# Substitutions in a minibinder against an Ophiocordyceps DUF7053 protein

A cysteine flanked by two arginines marks the binding site on the target, a DUF7053 domain-containing protein from Ophiocordyceps. An 81-residue minibinder was modelled with its second strand paired to the cysteine's strand and its second helix lying across the sheet. All structures and outcomes here were computed, and none was measured.

Target: MSTTSRCRVLTTTTALPPTATRSAAERLLHSHSSMIDLNPLVRSRQRLSSAPASAPAEERGADYEWYAITDRLCLCLRVTYTASFRDGEDGALATHTFAPLGLRVRGRWELVFLDGQERTLAVRETVVLQCSPLLVPFVRATLKRAHRTLVERFSERVLTMGGDVGFR

Starting binder: RRRRLVLDIELEDDGDPASDADIEINIKMPADATEEDYREALREAIERFREKYGDEKARVLEENRGFLLDALLEQFRAAAA

Predicted starting complex, target first:
């Protein structure tokens, strides 16, 4: 007897502007509400006072912040889901989304330096998508499209936050 | 009964220059597989992926091994009920 499972991993690494500082990028990643608001699909968010009933036991601890989030996917389609946010070591952010129809998305944001003559600071997102095979093409396309806008906004916001530091 | 571990990882390239990797993972494990069985299967599958697609692409999976393992175990528990 065997168990069959299927998931999809999407990874994207985006160079940040040369003047972006790691400190500013880390502060933005650890501002959970800001990260939610950078997503172009998000129409509203509400911080939850406690983990929802569906939350895994290990995600009910104080290290996790929970939000209820409503996205507008198209003119007549809105989806409400819950997601947990946990700050990691070295400026990382871990996310875990619980959406209808069994859709589960785990995300990890991290700051990396790209190899090269100047060691460029970059942000990397890795997503593990678990959903019905029928939904995969739609969810994958939606995530990729939203990600492009999100990272553009991330880069712009980091520059405004980095102005507080007098040097690199 | 000898446990048979099957974990296949396939790379899909959608031509998106912003995407480092777009990888499908398919897992077939015995119903009595343990967490250690999944850990070993993932290690072996990443090695086969490295042989097929090269070190650079495999590094993406390797750097996220724990994250991937957590996701696989979550799906396994949900399926096993």
């Amino acid at each position: 007897m065997s168990t069959t499972s299927r998931c999809r991993v999407l990874t994207t690494t985006t160079a940040l502007p040369p003047t972006a500082t790691r400190s500013a990028a880390e502060r933005l990643l650890h501002s959970h509400s800001s990260m939610i608001d950078l997503n172009p699909l998000v129409r509203s968010r509400q911080r939850l006072s406690s983990a929802p009933a569906s939350a895994p036991a290990e995600e009910r601890g104080a290290d996790y912040e929970w939000y209820a989030i409503t996205d507008r996917l198209c003119l007549c389609l809105r989806v409400t889901y819950t997601a947990s946010f946990r700050d990691g070591e070295d400026g990382a952010l871990a996310t875990h989304t619980f959406a209808p129809l069994g859709l589960r998305v785990r995300g990890r944001w991290e700051l990396v330096f790209l190899d090269g003559q100047e060691r460029t600071l970059a942000v990397r997102e890795t997503v593990v998508l678990q959903c019905s095979p029928l939904l995969v093409p739609f969810v994958r396309a939606t995530l990729k499209r939203a990600h492009r806008t999100l990272v553009e906004r991330f880069s712009e916001r980091v520059l405004t936050m980095g102005g507080d530091v007098g040097f690199r | 009964r000898r446990r048979r571990l099957v974990l296949d990882i396939e790379l899909e390239d959608d031509g998106d220059p912003a995407s480092d990797a777009d990888i499908e993972i398919n897992i077939k494990m015995p119903a009595d597989a343990t967490e250690e069985d999944y850990r070993e299967a993932l290690r072996e599958a990443i090695e086969r992926f490295r042989e097929k697609y090269g070190d650079e692409k495999a590094r993406v999976l390797e750097e996220n091994r724990g994250f991937l393992l957590d996701a696989l175990l979550e799906q396994f528990r949900a399926a096993a009920a």

Each step altered the reference, the best design up to that point. Substituted residues belong to the binder, and the residues they contact belong to the target.

## 1. D22->F and F67->V

Strand residue D22 formed salt bridges with R8, R140 and K144, while helix residue F67 rested on R106, G107, R108, T126 and V128. With D22->F and F67->V, the binder ended up binding worse in the prediction. F22 lay against R8, L10 and R140 but could not pair with their charges, and V67 reached only R106 and V128. Either loss could have been responsible.

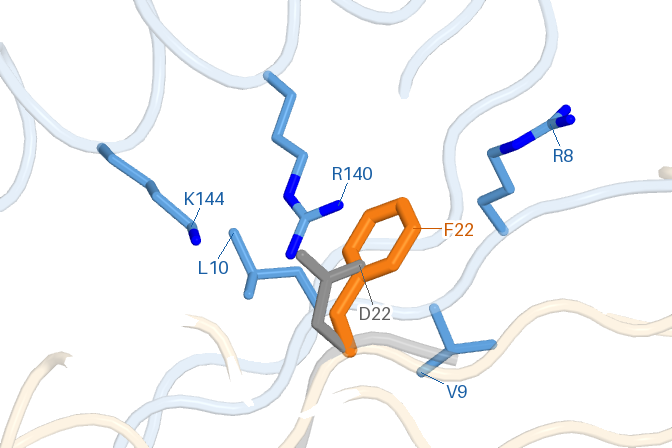
D22->F beside target R8, L10, R140 and K144, with the old side chain gray, the new one orange and the target blue. Each close-up shows one of several predicted models, with close polar atoms joined by dashes; the discussion ignores those that don't recur across predictions.

## 2. A21->Y and I23->W

On the strand, A21 and I23 made backbone hydrogen bonds with T11 and V9, respectively. A21->Y and I23->W left the predicted hold on the target about as it was, and neither was kept. Both bonds survived, and the rings added packing on T11 and, for W23, V9. The extra bulk apparently fitted without helping.

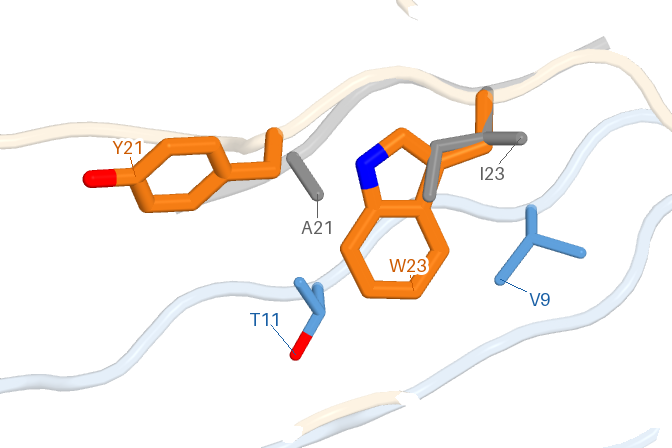
A21->Y and I23->W with target V9 and T11.

## 3. I25->Y and P30->L

Strand residue I25 paired with the backbone of C7 and packed against it, whereas loop residue P30 only grazed M1 and S2. Introducing I25->Y and P30->L brought a steep decline in predicted binding, with no reliable placement of the binder. Tyrosine may have crowded C7, or the loop may have needed proline's rigidity.

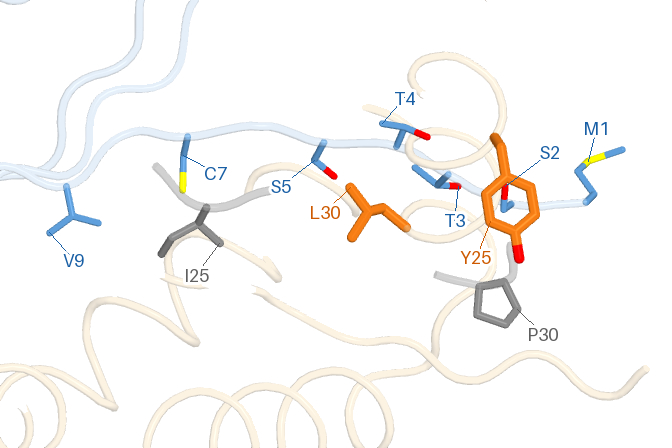
I25->Y and P30->L, overlaid on the earlier pose, near target M1, S2, C7 and V9.

## 4. M29->F and F67->Y

M29 bonded to T3 through the strand backbone, and F67 covered the patch around G107. M29->F with F67->Y gave a binder predicted to be about as tight as the reference, which stayed in place. F29 retained the backbone bond, and Y67 kept R106, G107 and R108 but left T126 and V128. Neither ring seemed to offer anything new.

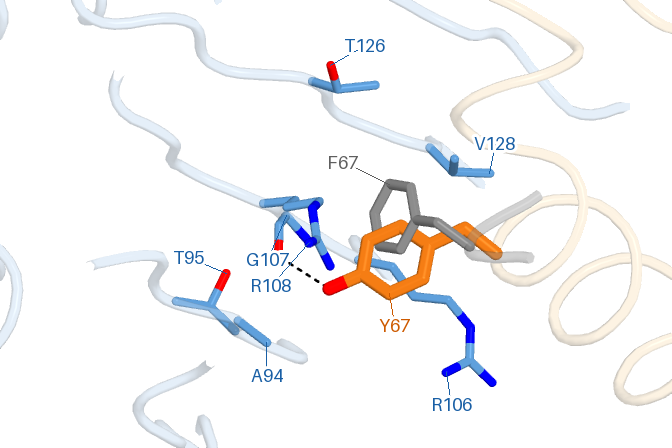
F67->Y among target R106, G107, R108, T126 and V128.

## 5. A21->S and E24->L

A21 paired with T11, and E24, further along the strand, formed salt bridges with R6 and R8. A21->S and E24->L seemed to enhance predicted affinity, and the variant became the reference. S21 kept the backbone bond, L24 only brushed C7 and R8, and binder L72 settled onto target S5. The contacts did not readily explain the gain, but the two salt bridges were apparently dispensable.

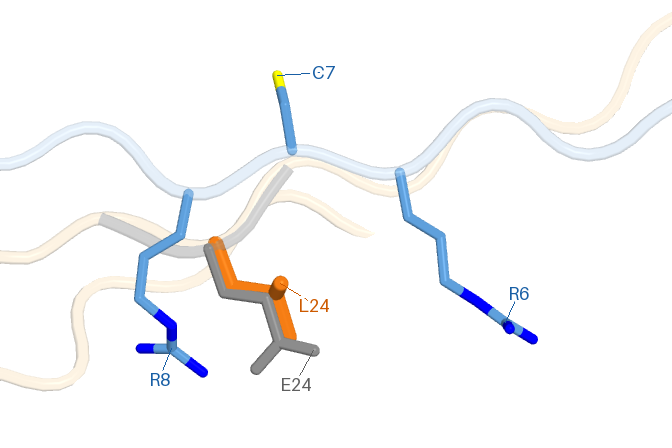
E24->L beside target R6, C7 and R8.

## 6. I25->L and A71->E

I25 sat against C7, and helix residue A71 made a backbone hydrogen bond with Q130. Introduced together, I25->L and A71->E were a setback for predicted binding. L25 kept C7 and added V9, while E71 packed on V128 and formed a salt bridge with R106. Binder L72 and Q75 stopped packing on target S5, suggesting that the helix had shifted to accommodate the new side chains.

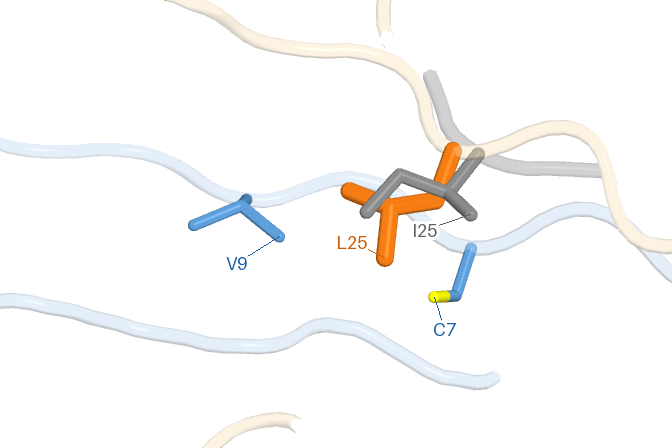
I25->L with target C7 and V9.

## 7. M29->T and F67->L

M29 paired with T3, and F67 now lay on R106, G107, R108 and V128. With M29->T and F67->L, the binder ended up binding better in the model, and both were carried forward. T29 preserved the pairing, and L67 packed on R106, T126 and V128. Binder D16 gained a salt bridge to target R148, and binder D20 paired with target T11. Threonine's preference for strands or leucine's fit may have helped.

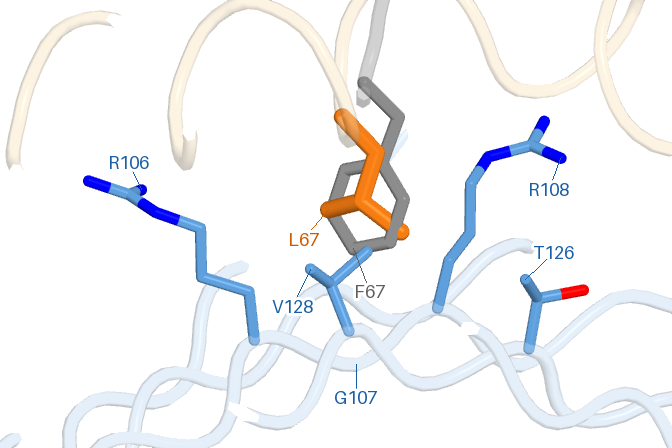
F67->L among target R106, G107, R108, T126 and V128.

## 8. E63->D and A71->T

On the helix, E63 formed a salt bridge with R124, and A71 touched V128 and Q130. E63->D and A71->T left the predicted hold looser, so both were dropped. D63 kept its bridge but lay near the like-charged E110. T71 packed on V128 and Q130 without alanine's backbone bond. Both new residues favor helices less than the old ones, a possible cause.

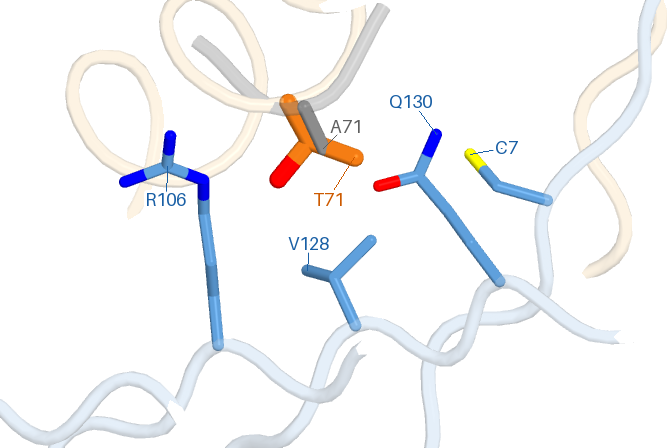
A71->T near target C7, R106, V128 and Q130.

## 9. N64->H and L68->F

Helix residues N64 and L68 rested on T126 and V128, respectively. Introducing N64->H and L68->F produced a large drop in predicted binding, and no dependable pose emerged. Two rings one turn apart may have been too bulky to fit between helix and sheet.

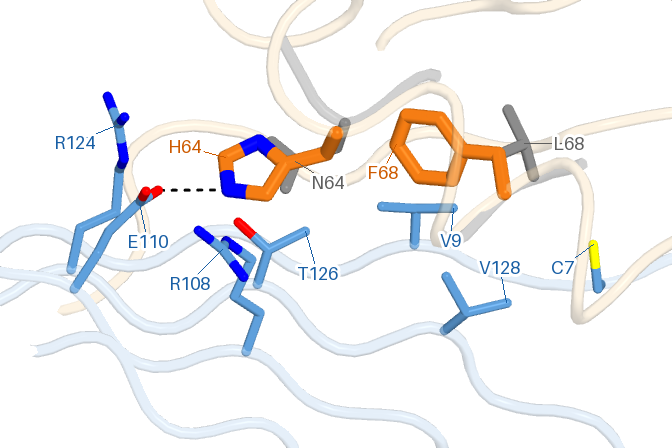
N64->H and L68->F near target V9, R108, T126 and V128.

## 10. A18->M and P30->E

In separate loops, A18 packed on R148 and P30 skimmed M1 and S2. A18->M with P30->E gave a binder predicted to be far looser than the reference. Both positions kept their contacts, although binder L67 lost target T126. So little change did not explain the drop. As in step 3, the proline was gone, hinting that it shaped the loop.

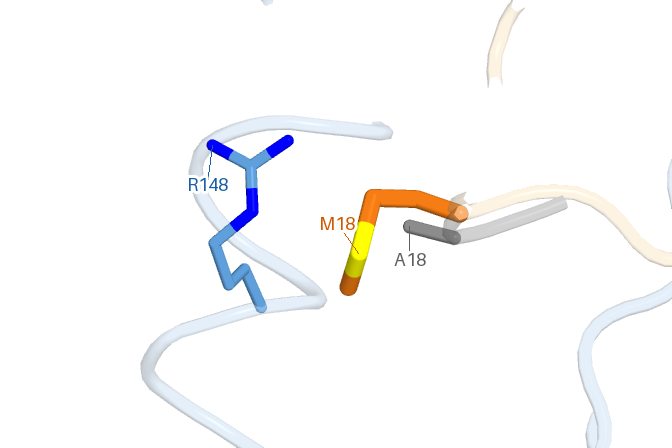
A18->M beside target R148.

## 11. I25->L and N64->G

I25 packed on C7, and N64 on T126. I25->L and N64->G seemed to diminish predicted affinity. L25 kept isoleucine's contacts, G64 almost lost touch with T126, and the binder's acidic loop rearranged its salt bridges. Glycine may have weakened the helix, though leucine at 25 had also featured in the decline at step 6.

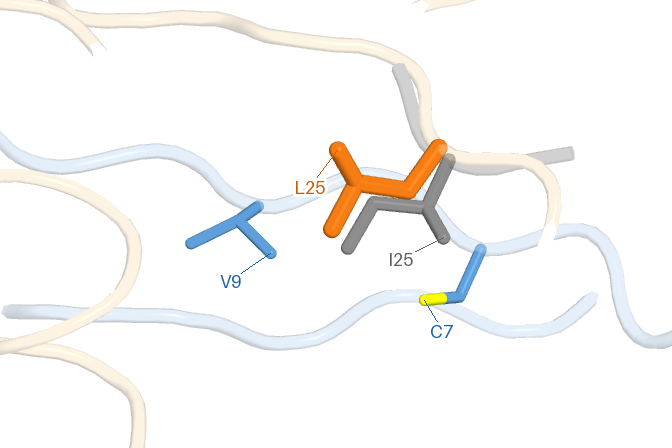
I25->L next to target C7 and V9.

## 12. V60->E and L67->R

On the helix, V60 packed on T11, and L67 on R106, T126 and V128. Introduced into this binder, V60->E and L67->R set predicted binding back. E60 found no lasting partner. R67 hydrogen-bonded to the backbone of T126 but brought its positive charge close to R108. Charged groups probably replaced the nonpolar packing poorly.

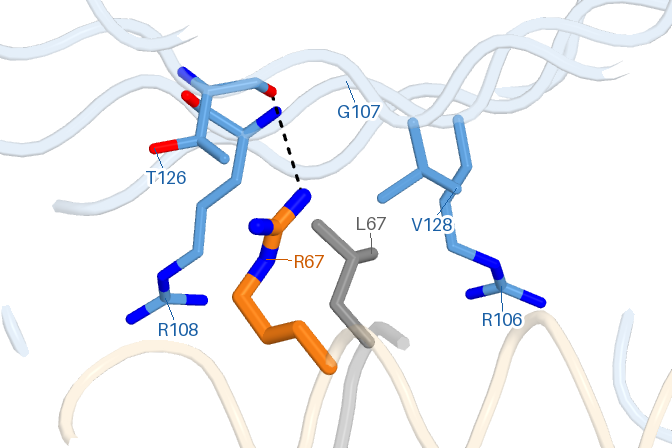
L67->R among target R106, R108, T126 and V128.

## 13. E12->Y and I27->N

Loop residue E12 formed a salt bridge with R8, and strand residue I27 paired with S5. With E12->Y and I27->N, the binder ended up binding much worse in the prediction, and its position was uncertain. Tyrosine removed a complementary charge and asparagine suits strands poorly, so either might have been the cause.

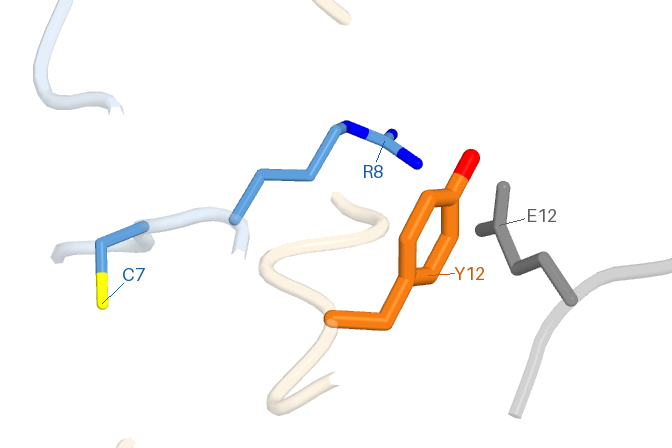
E12->Y, overlaid on the earlier pose, near target C7 and R8.

## 14. I23->W and I25->T

I23 and I25 made backbone bonds with V9 and C7 in the middle of the strand. I23->W and I25->T left the modelled hold far looser. W23 touched T11 and T25 touched C7, but both backbone bonds vanished, as did that of binder D20 to target T11. Tryptophan had been tolerated in step 2, so suspicion fell on the polar threonine or on the combination.

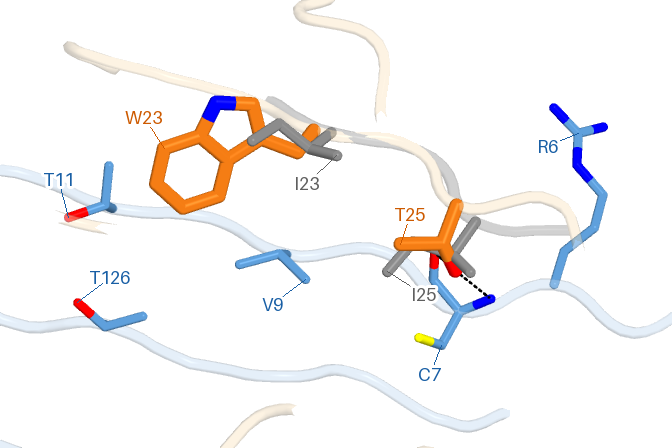
I23->W and I25->T with target C7, V9 and T11.

## 15. K28->R and Q75->M

Strand residue K28 made only glancing contact with S2, T3 and T4, as did helix residue Q75 by now with S5, R6 and Q130. Introducing K28->R and Q75->M improved predicted binding, and both were kept. R28 packed on T4, M75 on C7 and Q130, and binder I27 on target S5 and R6. Methionine's flexible, nonpolar chain plausibly suited the cysteine, though arginine may have contributed too.

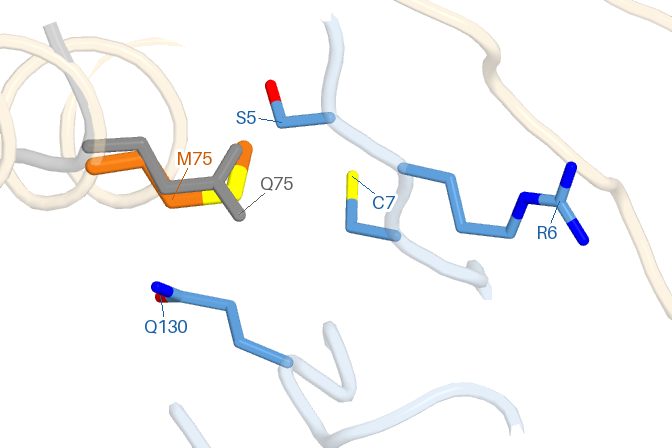
Q75->M near target S5, R6, C7 and Q130.

## What the predictions favored

The best design came from step 15 and carried A21->S, E24->L, K28->R, M29->T, F67->L and Q75->M. It was predicted to bind far better than the starting binder, with a confidently modelled interface.

Final binder: RRRRLVLDIELEDDGDPASDSDILINIRTPADATEEDYREALREAIERFREKYGDEKARVLEENRGLLLDALLEMFRAAAA

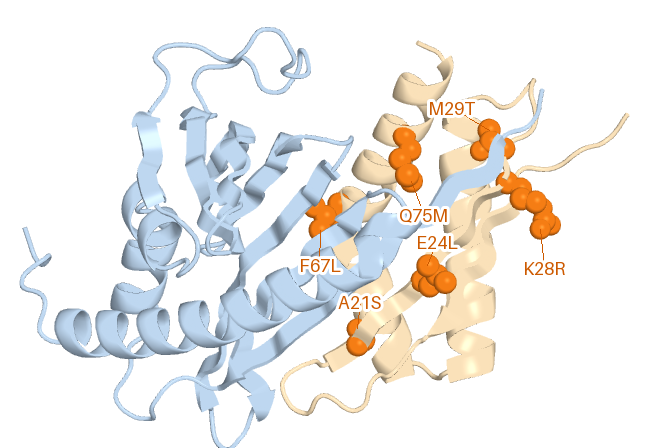
The final complex, with the target pale blue, the binder pale orange and side chains differing from the start shown as orange spheres.

Because substitutions came in pairs, preferences at single positions remained inferences. The predictions favored unbroken backbone pairing between binder positions 20 to 29 and target T11, V9, C7, S5 and T3. Isoleucine was preferred at 25, as was proline at 30, since every variant replacing either fared worse.

Acidic binder residues at 12, 14, 16 and 22 complemented target R8, R140, K144 and R148, whereas position 24 did well with leucine. On the helix, the predictions favored nonpolar V60, L67, L68 and M75 against target T11, T126, V128 and C7, with asparagine at 64 and a small alanine at 71. They argued against strand-weakening residues at 25 and 27, paired rings at 64 and 68, and a positive charge beside target R108.